A phenylalanine on a helix is the landmark of this site on a DUF4174 domain-containing protein, and several side chains of the starting nanobody gather around it. The structures and binding outcomes here are all predictions, with no affinity measurements behind them.

Target sequence: MLEKYKWDKRLVVHYRDNSDEHQNIQKYINDFFKKNQKDTHERKLESIELFESKVAGNLAFTITENGYGIYLIGLDGSIKKYSQNTDIIDNLFNIIDAMPMRRRHLNQ

Starting nanobody: QVQLVESGGGLVQAGGSLRLSCAASGSTLSSYLTGWYRQAPGKQRELVAAISKSGKIYYADSVKGRFTLSRDNAKNTVYLQMNSLKPEDTAVYYCNVLNGDPYWGQGTQVTVSS

Predicted starting complex, target first:
């Protein structure tokens, strides 16, 4: 599932259950992407909502054994940041803009 | 501050063996998900083997039966015993611990010649 974004997109993955807390976090992510469509598109960002029954592929063991929260996945497919709250969203563009692959893209 | 130091990489002929080590400081490996990843040129970094906090162990299908992950809690070190190496195992191998954020070593090159 996540492998289809290899070298194409950076991912904001919210691994969640059906609790109200996680629903509120998901709404926060959705509102952020809605309000920032140009800036997220320019940075090749996609948001993914992931319940336990849907986790598959290369990162499945890592995400399921680490736990619920927000994972930032880089273009190389590796986890760049993890948080149980929305801190990643609040700093998302700063985090992305500091990445070597983002800088290499901008300098081309 | 978490620091990971990998060692044991090198050049080996197909069918050979290598043992990778990852010594950690600043984090107790048994308290976190810890593992080995590899990245070949032009490919995404892939999980090779990992051990969870509870001791559950994962192996990628491509290495199962050939690689063995172990953890020495007293030395705060994880090992990857790699047997029956194939040219497709050629990659930079990285140790990782997920202690909130991911922490990575600098990587160790494994080159398997035919």
């Amino acid at each position: 599932m996540l492998e289809k974004y290899k070298w194409d997109k950076r991912l904001v993955v919210h691994y969640r259950d059906n609790s109200d807390e996680h629903q509120n976090i998901q709404k926060y992510i959705n509102d952020f992407f809605k309000k920032n469509q140009k800036d997220t598109h320019e940075r090749k960002l996609e948001s993914i909502e992931l319940f336990e029954s849907k986790v598959a592929g290369n990162l499945a063991f890592t995400i399921t054994e680490n736990g619920y929260g927000i994972y930032l996945i880089g273009l190389d497919g590796s986890i760049k940041k993890y948080s149980q709250n929305t801190d990643i969203i609040d700093n998302l563009f700063n985090i992305i803009d500091a990445m070597p692959m983002r800088r290499r893209h901008l300098n081309q | 501050q978490v620091q990971l130091v990998e060692s044991g990489g090198g050049l080996v002929q197909a069918g050979g063996s290598l043992r990778l080590s990852c010594a950690a400081s600043g984090s107790t490996l048994s308290s976190y998900l810890t593992g080995w990843y590899r990245q070949a040129p032009g490919k995404q970094r892939e999980l090779v083997a990992a051990i969870s906090k509870s001791g559950k162990i994962y192996y990628a299908d491509s290495v199962k039966g050939r690689f063995t992950l172990s953890r020495d809690n007293a030395k705060n070190t994880v090992y990857l015993q790699m047997n029956s190496l194939k040219p497709e195992d050629t990659a930079v191998y990285y140790c990782n611990v997920l202690n909130g954020d991911p922490y990575w070593g600098q990587g160790t090159q494994v080159t398997v010649s035919s």

That phenylalanine is the target's F61. Its helical neighbours are T62, E65 and N66, while I79 leads into a nearby strand carrying K80, K81 and Y82. Each trial makes substitutions in the nanobody, starting from the best design so far and compared against it.

Q: The binder's L33, in CDR1, rests against target F61, T62 and E65. What does L33Q do?

A: Predicted binding is reduced, so leucine stays. Glutamine touches T62 and hydrogen bonds to its backbone but loses F61 and E65. In this setting, the new bond may not repay the lost packing.

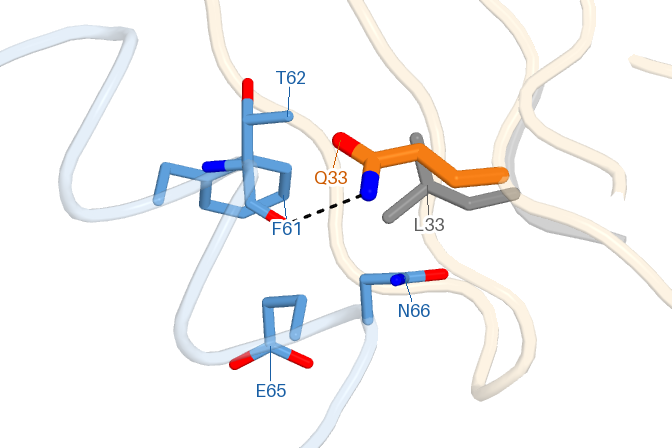
L33Q, with the old side chain gray, the new one orange, and target F61, T62, E65 and N66 blue. Only one of the repeated predictions is pictured each time, with dashes for its possible hydrogen bonds; the text counts only contacts that most of the models share.

Q: What about S54Y, at a CDR2 serine with no lasting target contact?

A: It is predicted to diminish binding and is dropped. Tyrosine finds no steady partner either, and the binder's framework loses hydrogen bonds to target T62 and D76. The local contacts do not explain why.

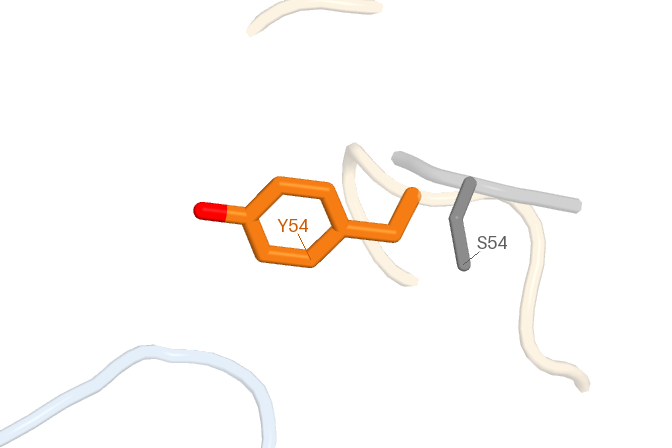
S54Y, with no target residue near enough to draw.

Q: In CDR3, L98 leans on target N66. How does L98T fare?

A: Predicted binding is sharply reduced, and the variant is discarded. No reliable bound arrangement emerges, perhaps because threonine is too short and polar to fill this space.

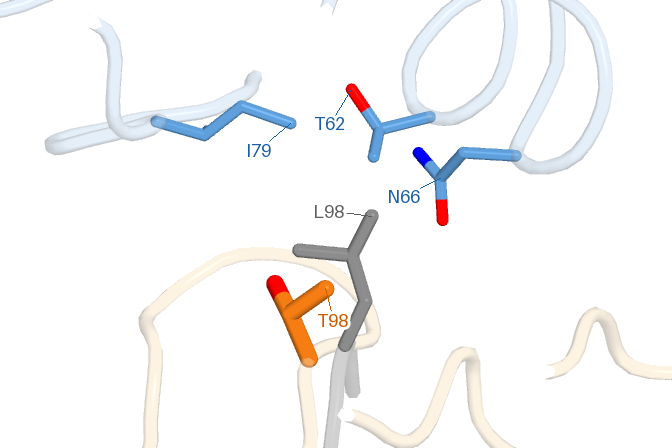
L98T beside target T62, N66 and I79.

Q: S52 in CDR2 sits against target E65. What follows from S52D?

A: Predicted binding drops steeply, so serine remains. The nanobody cannot be placed with confidence, and repulsion between aspartate and the negatively charged E65 is a likely cause.

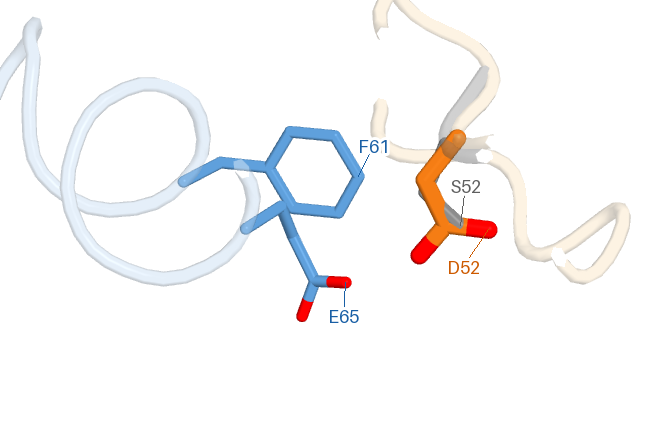
S52D laid onto the earlier design's pose, near target F61 and E65.

Q: What if L33A shortens the leucine touching target F61, T62 and E65?

A: This is predicted to diminish binding greatly and is not kept. The binding mode becomes uncertain, plausibly because a lone methyl group cannot reach the helix.

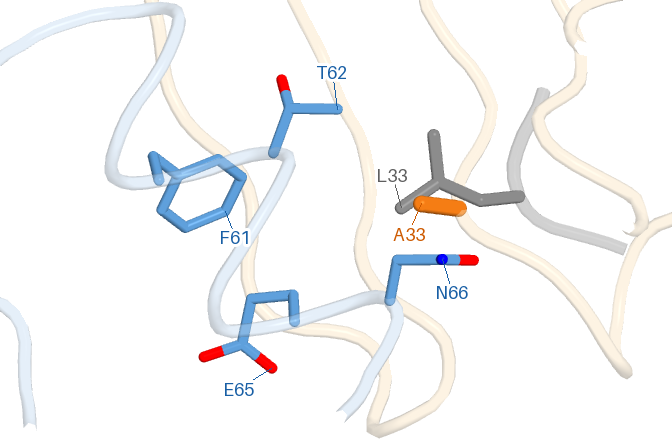
L33A facing target F61, T62, E65 and N66.

Q: L98F puts a ring in place of the leucine that contacts target N66. What happens?

A: Predicted binding is improved, making this the best design so far. F98 keeps N66 and also reaches target T62 and I79, while binder D101 gains a hydrogen bond to the backbone of target Y82. The larger side chain appears to bridge the helix and the start of the strand.

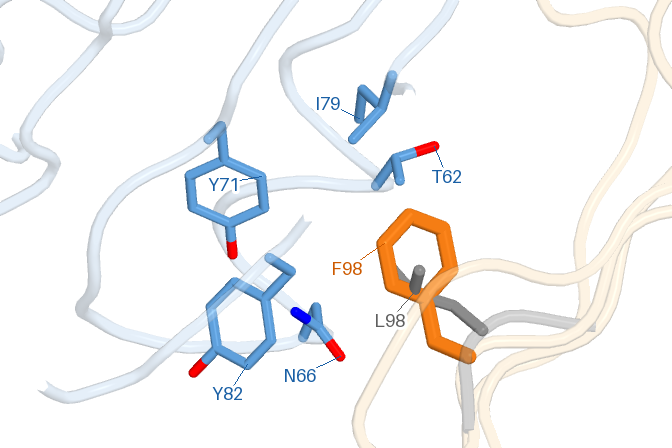
L98F among target T62, N66, Y71, I79 and Y82.

Q: The binder's Y58, in CDR2, lies against target F61. What is the effect of Y58K?

A: It is predicted to diminish binding, so tyrosine stays. Lysine still touches F61, but other contacts go, including binder L33 with target N66 and a framework hydrogen bond to target D76. The cost may lie in those indirect changes.

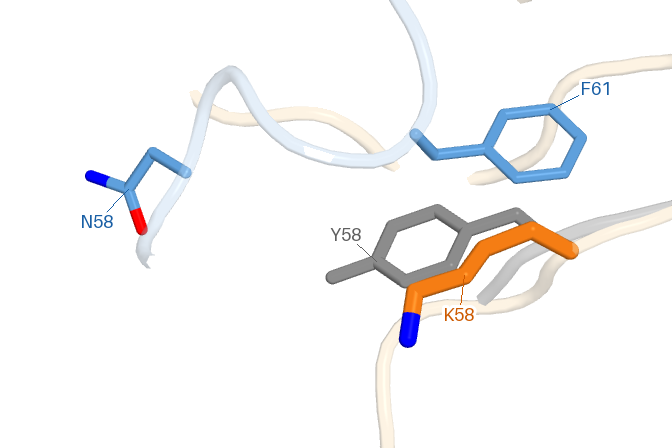
Binder Y58K near target N58 and F61.

Q: Binder L33 now touches target N66 as well as F61, T62 and E65. What comes of L33G?

A: Predicted binding is much reduced, and leucine is retained. No convincing complex forms in the model. As with alanine, the position probably lacks the reach to meet the helix.

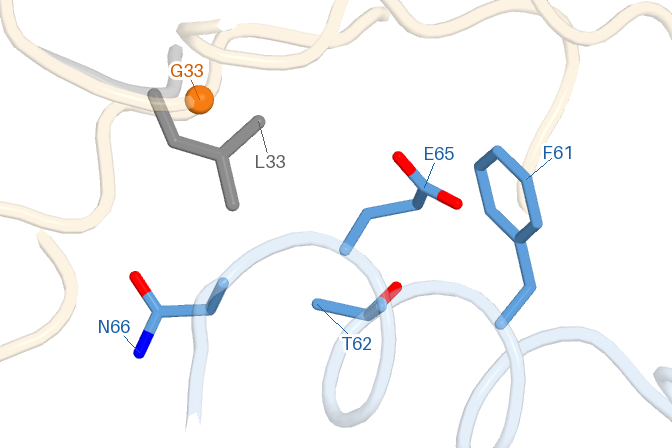
L33G opposite target F61, T62, E65 and N66.

Q: L33Q+S54Y replaces that same helix-facing leucine and the serine with no steady partner. How does the pair do alongside F98?

A: It is predicted to boost binding greatly, and both substitutions carry forward. Q33 nestles against target F61 and T62 and hydrogen bonds to T62 and N66, while Y54 only grazes E65. Binder S52 gains a hydrogen bond to E65, and binder G100 pairs its backbone with that of target Y82, although some framework contacts are lost.

Each substitution was unfavourable alone in the starting design. F98 may position the interface so that glutamine's amide can meet its polar partners, but this trial cannot divide the credit between the two.

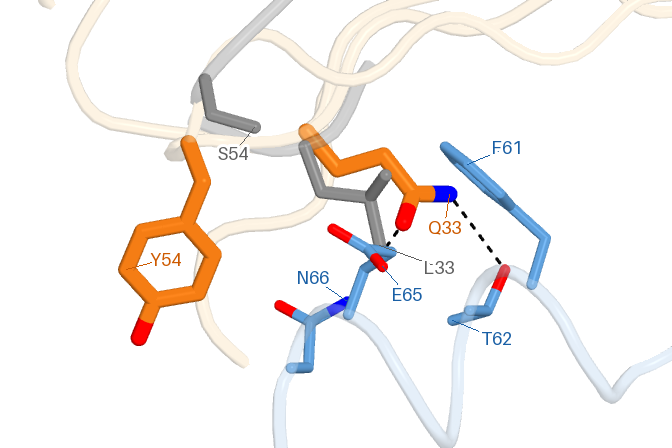
L33Q+S54Y with target F61, T62, E65 and N66.

Q: In CDR3, G100 makes that backbone bond to target Y82, and P102 touches target K80. What does G100S+P102V bring?

A: Predicted binding falls a long way, and neither is kept. Serine preserves the backbone bond, and valine contacts target I79 and K80. Binder Q33 loses its hydrogen bond to target N66, but the contacts do not readily explain so large a drop.

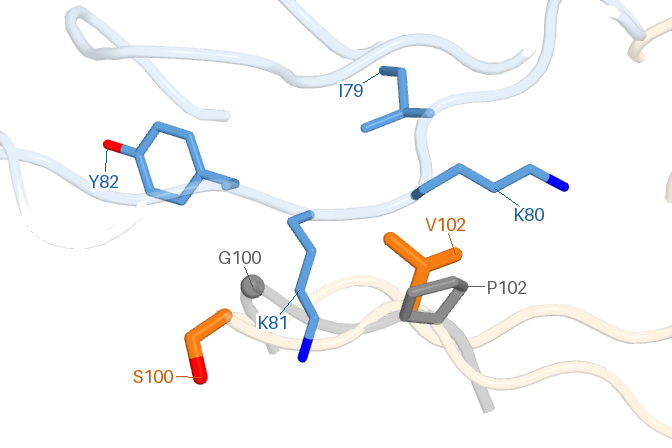
G100S+P102V along target I79, K80, K81 and Y82.

Q: Binder F98 spans target T62, N66, I79 and Y82. How does F98I compare?

A: It is predicted to diminish binding severely, so phenylalanine stays. The model finds no dependable fit, suggesting that a branched hydrophobic side chain cannot cover what the ring does.

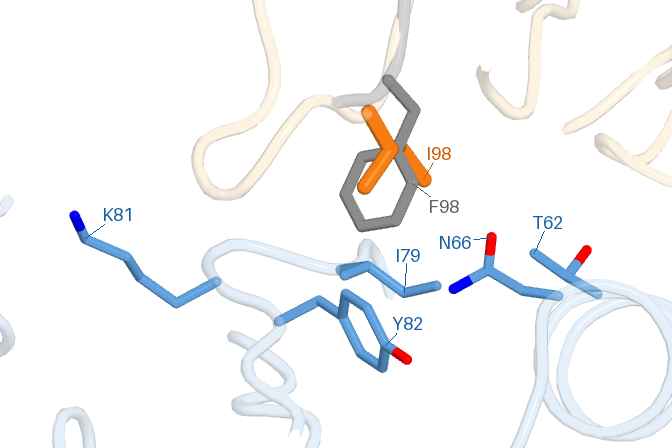
F98I amid target T62, N66, I79, K81 and Y82.

Q: Binder Y58 still rests on target F61. What does Y58K do now that Q33 and Y54 are present?

A: Predicted binding is essentially unchanged, and the best design so far keeps tyrosine. Lysine again touches F61, and only the packing of binder Q44 against target K6 disappears. The added hydrogen bonds elsewhere may make this position more forgiving.

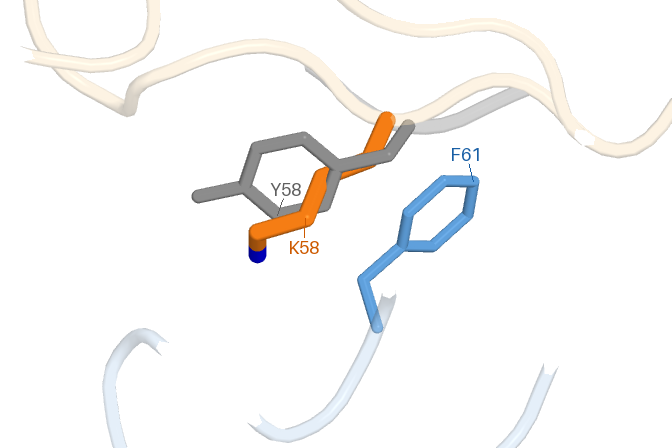
Y58K next to target F61.

Q: A50 in CDR2 touches target F61, while binder G100 bonds to the backbone of target Y82. What is the result of A50I+G100F?

A: Predicted binding is heavily reduced, and the pair is set aside. There is no trustworthy docked structure. Both substitutions add bulk, and either could crowd the interface.

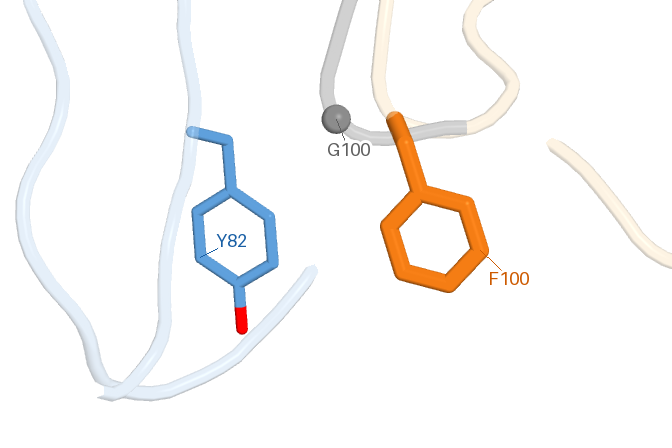
G100F beside target Y82.

Q: Binder Q33 engages target F61, T62 and N66, and G100 pairs with target Y82. Where does Q33Y+G100E lead?

A: It leads to a large loss of predicted binding, so neither is adopted. The nanobody's placement is unresolved. Tyrosine may disrupt glutamine's hydrogen bonds, or glutamate may fit poorly beside the strand, and the effects cannot be separated.

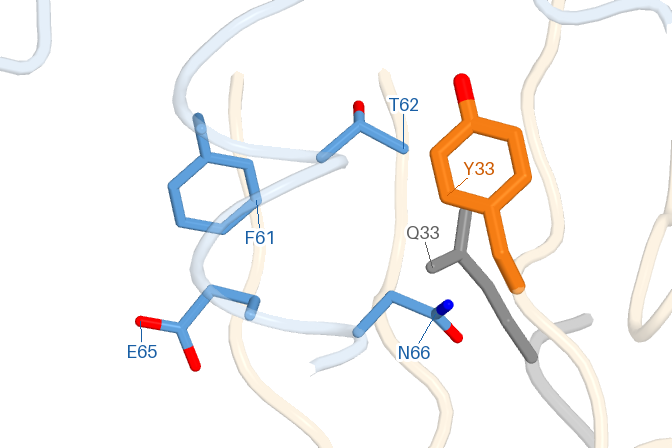
Q33Y near target F61, T62, E65 and N66.

Q: What about P102N, at the CDR3 proline resting on target K80?

A: It is predicted to boost binding and joins the best design so far. Asparagine trades the K80 contact for a hydrogen bond to the backbone of target I79. Proline cannot donate hydrogen bonds, so the new residue probably suits this stretch of backbone better.

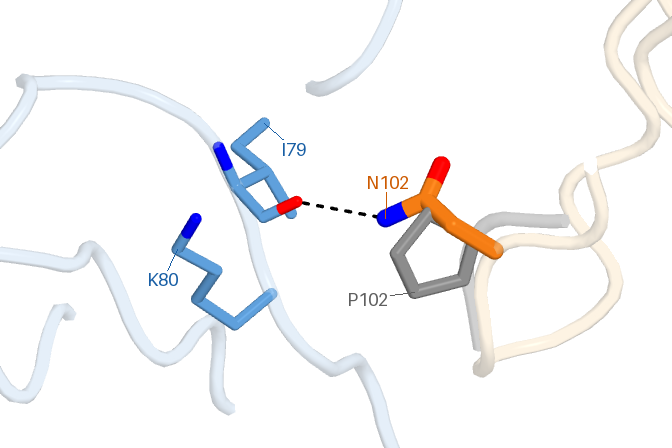
P102N alongside target I79 and K80.

Q: Binder F98 now contacts target T62, N66, I79, K81 and Y82, and G100 still bonds to Y82. How does F98L+G100L turn out?

A: Predicted binding is greatly reduced, and both are rejected. No bound orientation is well supported. Losing the ring fits the earlier results at position 98, though replacing the small, flexible glycine could also contribute.

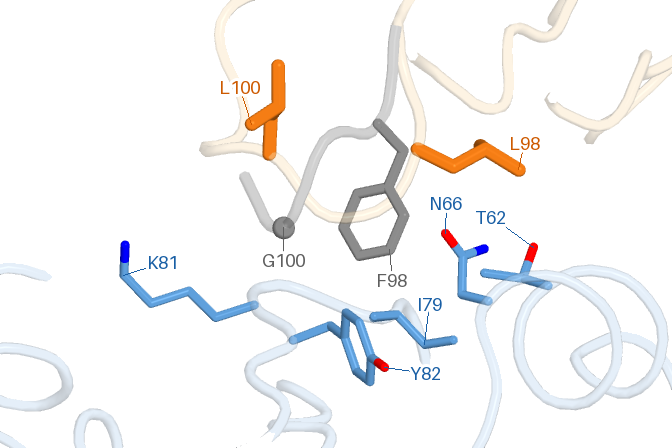
F98L+G100L laid onto the earlier design's pose, with target T62, N66, I79, K81 and Y82.

The best design overall carries L33Q+S54Y+L98F+P102N. Its predicted binding is much improved over the start, and its interface is modelled with confidence.

Final sequence: QVQLVESGGGLVQAGGSLRLSCAASGSTLSSYQTGWYRQAPGKQRELVAAISKYGKIYYADSVKGRFTLSRDNAKNTVYLQMNSLKPEDTAVYYCNVFNGDNYWGQGTQVTVSS

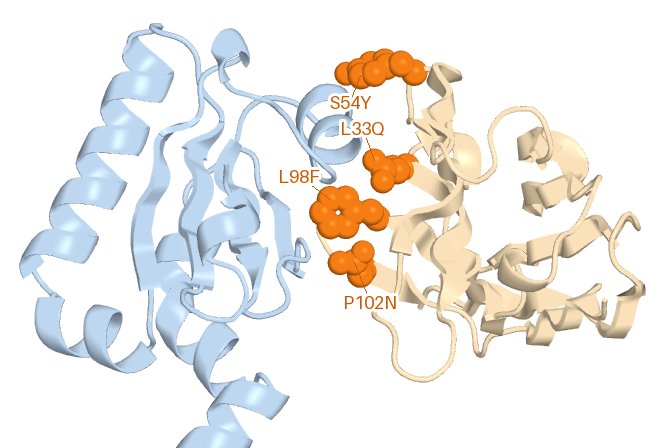
The whole final complex, with the target pale blue, the binder pale orange, and side chains that differ from the start as orange spheres.

Against the target's helix, the predictions favor a mix of packing and polar contacts. Binder A50 and Y58 flank target F61, while binder S52 and K56 meet target E65 with a hydrogen bond and a salt bridge. Glutamine at binder position 33 bonds to target T62 and N66, though it is favored only in the company of F98 and Y54.

Between helix and strand, they favor phenylalanine at binder position 98. Along the strand and its approach, they favor binder G100 pairing with target Y82, D101 forming a salt bridge with target K81, and N102 bonding to the backbone of target I79.

They argue against tiny side chains at binder position 33, a negative charge at 52, and smaller, nonaromatic residues at 98. Glycine is also the cautious choice at 100, although every replacement there came with a second substitution.